Side-chain substitutions in a minibinder against an ATP-binding cassette protein

The target was an ATP-binding cassette domain-containing protein from Actinomycetes, possibly one domain of a larger chain. Its binding site combined a helical surface rich in aromatic residues with neighbouring loops.

Target sequence: MRLTGVHKTYGRREVLRGACLEVPAGALVCVTAAADAPGRSAPHRPAPEGAGSRSAGRTTLARIAAGRLPADRGRVERATAAGFCPQQAVLNDMLTVDEHLRYFQATYRLRDTRRALELLDQLGAGHLRHEDAASLDPTSRQKVNLTLALMHDPALLVLDDPCQELDRETRRRFWEVVCGLRDQGRSVLVVGRLAPEPGTFDSLRLADAVLELSEGRLTPARRPAGVGAARGSAA

Starting 70-residue minibinder: MSKELRKQLKFAKQMVKSWKKDKKENSKYHSKKQVKRFQKAYIKILVKKMLKTPEVQKIIKKAIKEIKKS

All structures and binding effects described here were computed, and experiments would be needed to confirm them.

The binder met the target with two helices. On the first, F11, Q14, M15 and S18 gathered around target M94, while S18 and D22 hydrogen-bonded to target N92 and Y103, respectively. Binder Y29 lay against target F84 and P86 and hydrogen-bonded to R63 and R68. On the second helix, F38, A41, Y42 and I45 surrounded target Y103, R37 bonded to the backbone of target T107, and K49 formed a salt bridge with target E99. Each design was made by substituting binder residues in the current lead, the best design so far, beginning with this sequence.

In the W19L/N26K/A41L variant, predicted binding was far weaker than in the starting design, and no reliable binding arrangement emerged. Binder W19 and N26 had only grazed target Y103, whereas the small A41 had sat directly against it. Leucine may have been too bulky there, although its effect was not isolated.

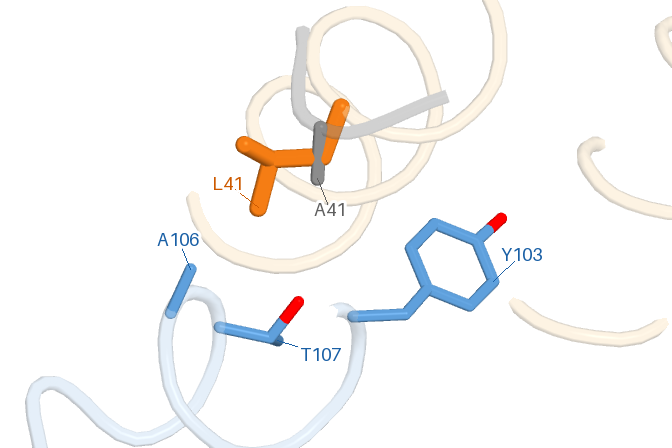
Binder A41L beside target Y103, A106 and T107, with the old side chain gray, the new one orange and target residues blue. In every panel, a dashed line is a polar contact in that particular model; the description keeps to bonds found in a majority of the models.

The Q14R/N26L/L46F variant was predicted to bind more tightly than the starting design and became the current lead. Binder R14 lay against target M94 as glutamine had, L26 only brushed target Y103 and F104, and position 46 still made no lasting contact. Elsewhere, binder F38 gained a backbone hydrogen bond to target T107. The second helix may have settled more favorably, but no single substitution could be credited.

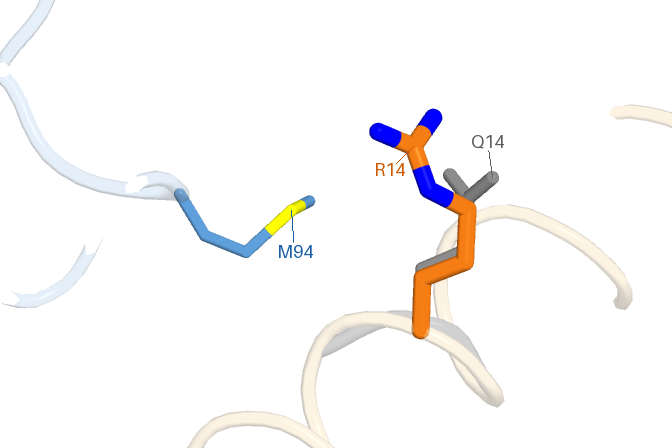
Binder Q14R beside target M94.

Compared with the current lead, F11L/D22P/L26I/R37K was predicted to bind far worse. Binder D22 had hydrogen-bonded to target N92 and Y103, which a proline side chain cannot do, and proline also tends to distort helices. Binder L11 lost hold of target M94, and K37 did not reproduce arginine's bond to the target T107 backbone. New packing of binder I26 against target V90 evidently did not compensate.

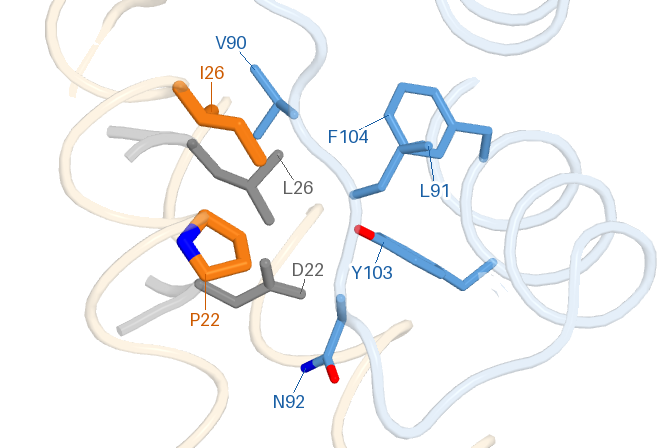
Binder D22P and L26I with target V90, L91, N92, Y103 and F104.

Following M15E/S18A/E25V, the modelled complex showed greatly impaired binding. Binder positions 15 and 18 still touched target M94, and position 25 still touched target V90, but alanine gave up serine's hydrogen bond to target N92. The bonds from binder Y29 to target R63 and from binder R37 to target T107 also disappeared. Placing a charged glutamate against the nonpolar methionine was one plausible cost.

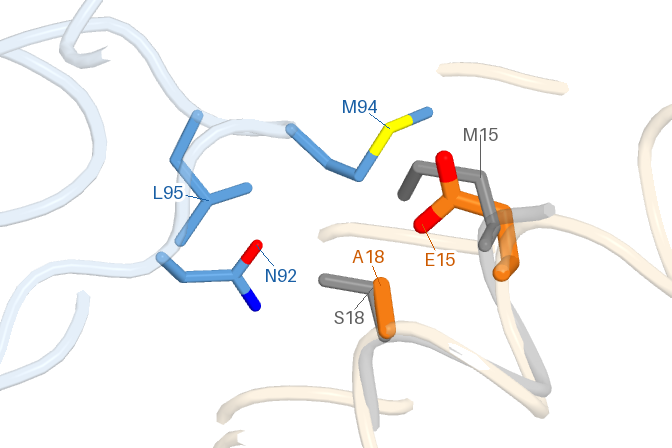
Binder S18A and M15E with target N92, M94 and L95.

In the R37W/F38H/I45H variant, the computed association was far weaker than in the current lead, and the binder could not be placed with confidence. Binder F38 and I45 had covered the region around target Y103, with R37 bonded to target T107 alongside. The more polar histidines probably suited this aromatic surface poorly, and tryptophan lacked arginine's flexible reach.

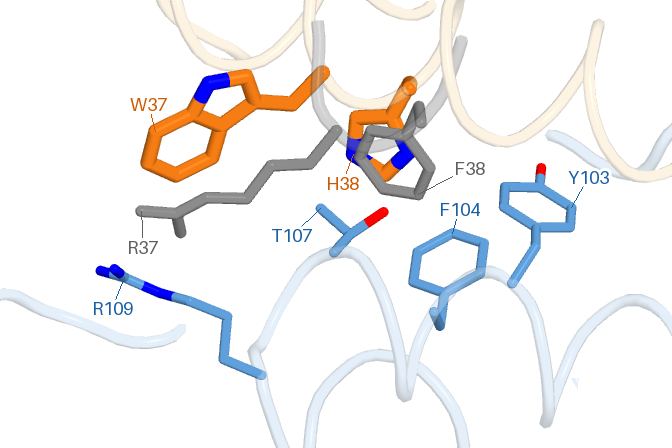
Binder R37W and F38H with target Y103, F104, T107 and R109.

The H30R/F38A/K49Y design was expected to bind much less tightly than the current lead. Binder F38 had spanned target Y103, F104 and T107, but alanine reached only Y103, probably leaving a gap. Binder Y49 replaced the salt bridge to target E99 with a hydrogen bond. In the binder's loop, R30 bonded to target Y108 but brought positive charge close to target R68.

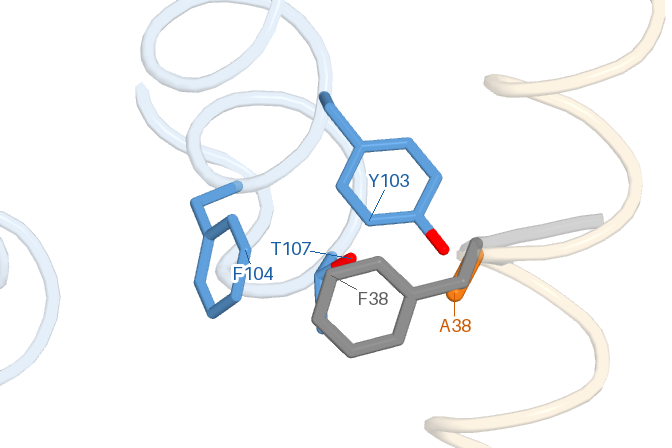
Binder F38A with target Y103, F104 and T107.

Against the current lead, L5D/S18A/K28Q was predicted to bind better, and it was carried forward. The contacts did not explain the gain: binder position 5 had no persistent partner, Q28 only skimmed target R63 and R68, and A18 stayed against target M94 without the bond to N92. That serine bond was therefore dispensable here, which suggested that the earlier loss with M15E/S18A/E25V owed more to the other substitutions.

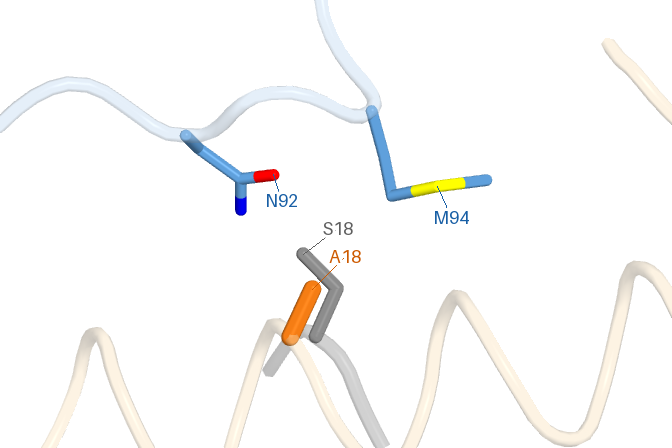
Binder S18A with target N92 and M94.

After D22E/Q34L/Y42E, predicted binding was severely impaired. Binder E22 kept the hydrogen bond to target Y103 but lost N92, and L34 largely withdrew from target T107. Although binder E42 gained a bond to target N92, it set a charge against target L95 and Y103, where the tyrosine ring had probably been the better match.

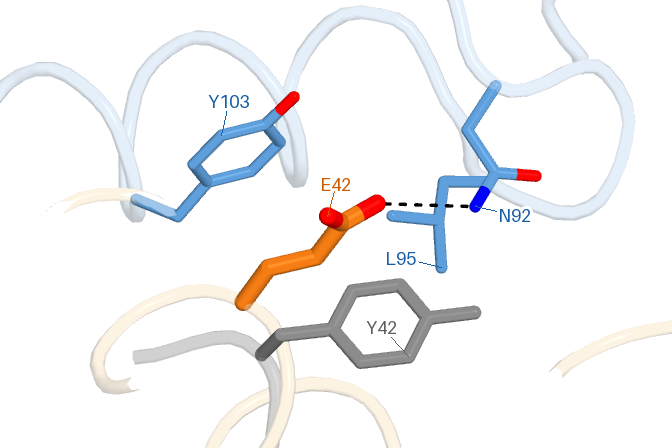
Binder Y42E with target N92, L95 and Y103.

In the A18M/E25K/Y29N/F38H variant, modelled binding was weaker than in the current lead. The short binder N29 kept contact with target R68 but lost tyrosine's bond to R63 and its packing against F84 and P86. Binder H38 remained against target Y103 and F104 and hydrogen-bonded to Y103 and T107, perhaps partly standing in for phenylalanine. Binder M18 added contact with target N92, while K25 stayed on target V90.

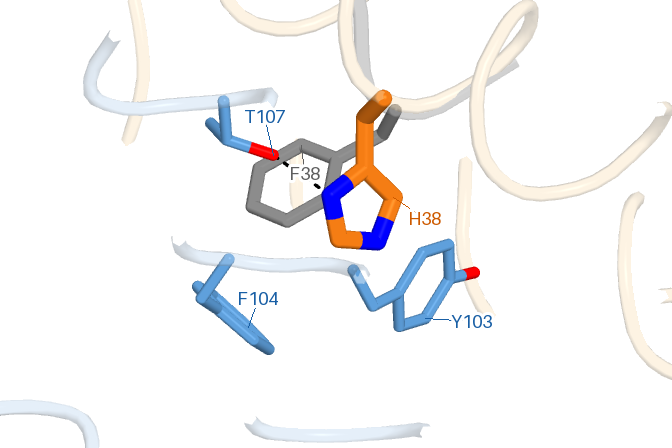
Binder F38H with target Y103, F104 and T107.

The R37S/F38D/Y42H design was predicted to bind far less tightly than the current lead and gave no dependable model of the complex. Binder F38 and Y42 had together covered target L95, Y103 and F104. Burying aspartate among these residues would be costly, and serine was probably too short to replace binder R37 at the target T107 backbone.

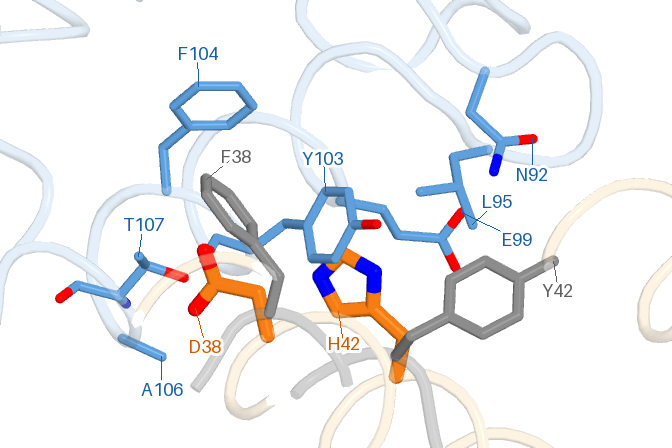
Binder F38D and Y42H, laid onto the earlier design's pose, with target L95, Y103, F104, T107 and nearby residues.

Relative to the current lead, F11Y/R14Y/Q34L/I45N was computed to bind far worse, and its position on the target was uncertain. The substitutions affected the binder's partners for target M94 (F11 and R14), T107 (Q34) and Y103 (I45) at once. Asparagine, being polar and a poor helix former, may have been an especially weak replacement for isoleucine.

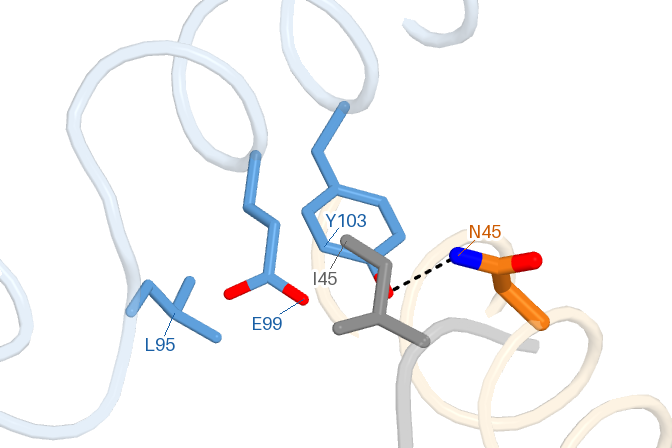
Binder I45N with target L95, E99 and Y103.

Following M15Y/D22H/A41V, predicted binding was essentially unchanged, and the current lead was retained. Binder H22 kept the hydrogen bond to target Y103, lost that to N92, and spread across V90, L91 and N92. Binder Y15 added contact with target L95 and V41 with target A106, while Y42 gained a bond to target N92. However, binder F38 lost its backbone bond to target T107, and the gains and losses appeared to cancel.

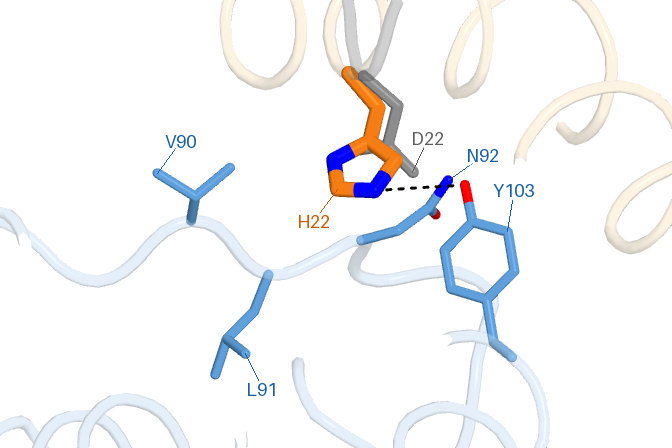
Binder D22H with target V90, L91, N92 and Y103.

In the D22E/F38V/K49L variant, the predicted interaction was far weaker than in the current lead, with no well-defined bound arrangement. Leucine could not maintain the salt bridge to target E99, and valine probably could not span target Y103, F104 and T107 as phenylalanine had. The longer acid at binder position 22 may have added to the cost.

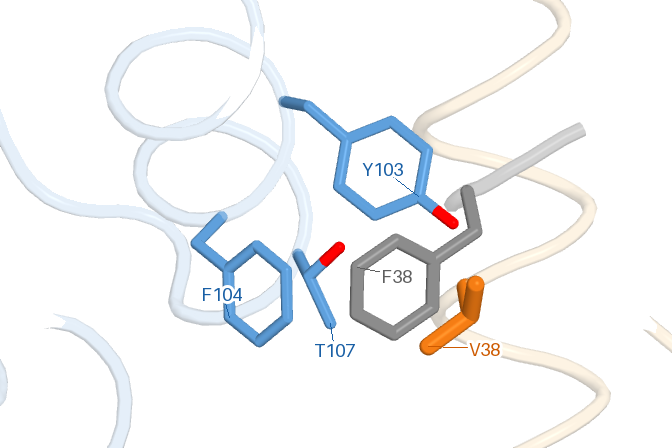
Binder F38V with target Y103, F104 and T107.

The L26Y/R37S/F38L/Y42R design was expected to hold the target much less tightly than the current lead, and its contacts could not be assigned reliably. It removed the binder's F38 and Y42 rings from around target Y103, shortened the side chain that had bonded to target T107, and enlarged the peripheral L26. Keeping position 38 hydrophobic was not enough in this combination.

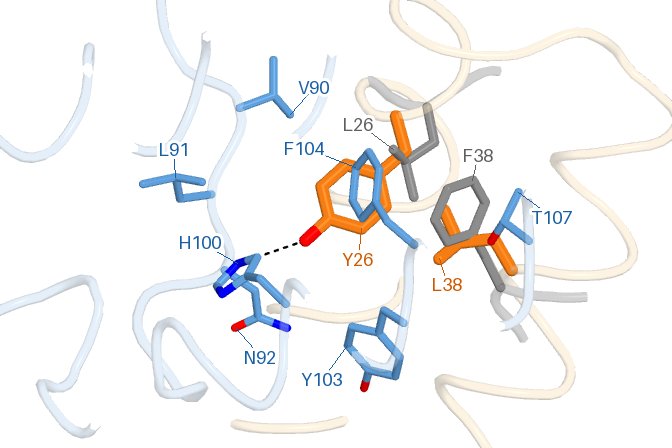
Binder L26Y and F38L with target V90, Y103, F104, T107 and nearby residues.

Compared with the current lead, M15R/R37W/K49R was predicted to bind far worse, and no trustworthy placement was found even with F38 intact. The binder now carried a charge where M15 had met target M94, and a rigid ring where R37 had reached target T107. Either could have mattered, while K49R at least preserved the charge needed to pair with target E99.

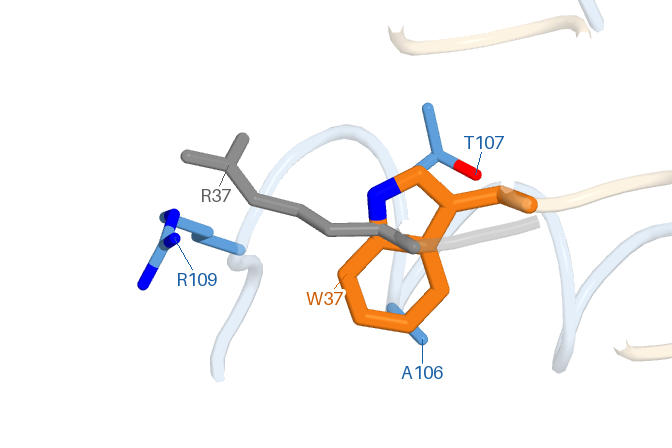
Binder R37W with target A106, T107 and R109.

After F11Y/D22E/Q34E, the computed complex showed impaired binding. Binder Y11 still met target M94, and E22 still bonded to target N92 and Y103, but E34 only grazed target T107 and Y108. The bonds from binder H30 to target Y108 and from binder F38 to target T107 were lost, as was binder I45's contact with target E99. The longer glutamate at position 22 may have kept its own partners while shifting the rest of the interface.

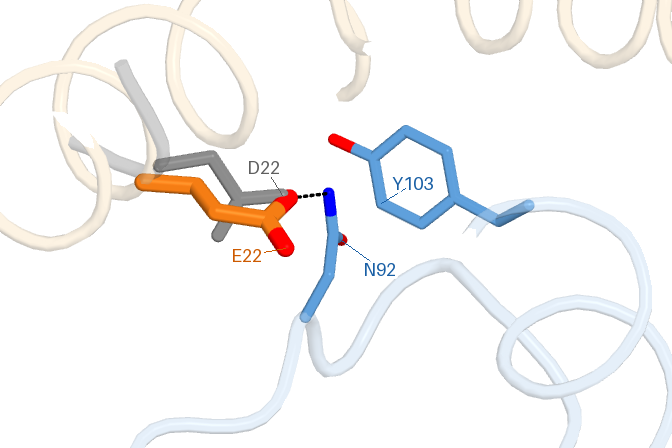
Binder D22E with target N92 and Y103.

In the F11Y/R14M/L26A/A41L variant, predicted binding was far weaker than in the current lead. Binder L41 lay against target A106 instead of Y103, and binder D22 lost its bond to Y103. Binder positions 11, 14 and 18 loosened or lost their hold on target M94, while A26 only brushed target V90. This rearrangement was again consistent with crowding by leucine at position 41.

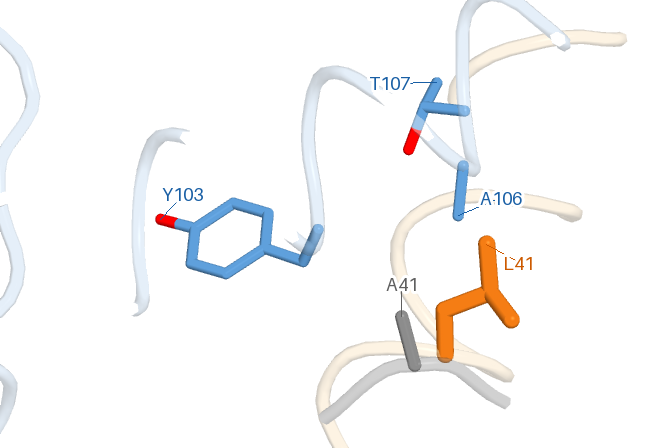
Binder A41L with target Y103, A106 and T107.

The H30Y/V35I/K40D/S70A variant was predicted to bind more tightly than the current lead and replaced it. In the binder's loop, Y30 kept histidine's hydrogen bond to target Y108 and added packing against F104 and Y108. Binder L26 and Y29 also gained contact with target V90. Positions 35, 40 and 70 had no lasting target contact before or after, so H30Y was the likeliest contributor, although it was not tested alone.

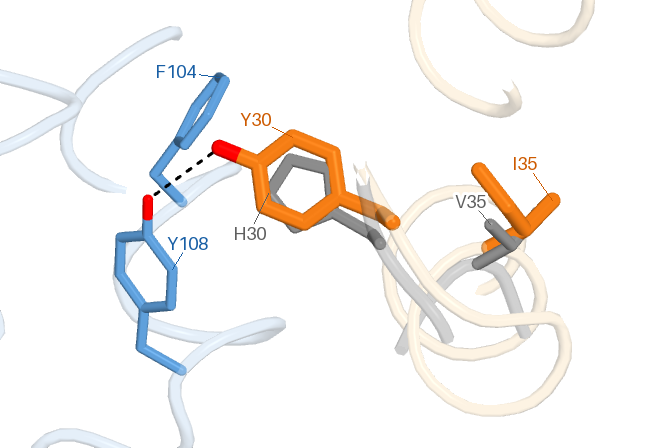
Binder H30Y and V35I with target F104 and Y108.

This design was the best overall, with far better predicted binding than the start and a confidently modelled interface. It combined Q14R/N26L/L46F, L5D/S18A/K28Q and H30Y/V35I/K40D/S70A.

Final sequence: MSKEDRKQLKFAKRMVKAWKKDKKELSQYYSKKQIKRFQDAYIKIFVKKMLKTPEVQKIIKKAIKEIKKA

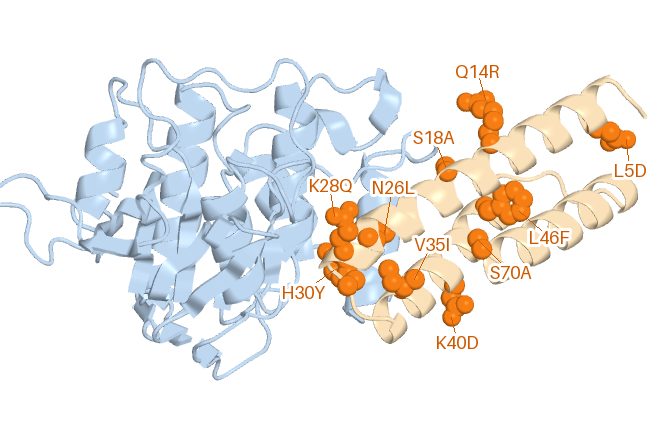
The whole final complex, with the target pale blue, the binder pale orange and side chains that differ from the start as orange spheres.

The predictions favored a binder that covered the surface around target Y103 and F104 with aromatic F38 and Y42, hydrophobic I45 and a small residue at position 41. Around this core, they favored binder R37 reaching the target T107 backbone, K49 paired with target E99, and D22 bonded to target N92 and Y103. They also favored binder F11 and M15 against target M94, and tyrosines at positions 29 and 30, which combined ring packing with hydrogen bonds to target R63 and Y108. Tyrosine at binder position 15, histidine at 22 and valine at 41 were tolerated together.

The predictions disfavored designs with smaller or polar replacements for binder F38, polar residues at 45, charges at 15 or 42, leucine at 41, proline or glutamate at 22, or any tested replacement of R37 or K49. Because substitutions always came in groups, each of these preferences remained an inference from the combinations tried.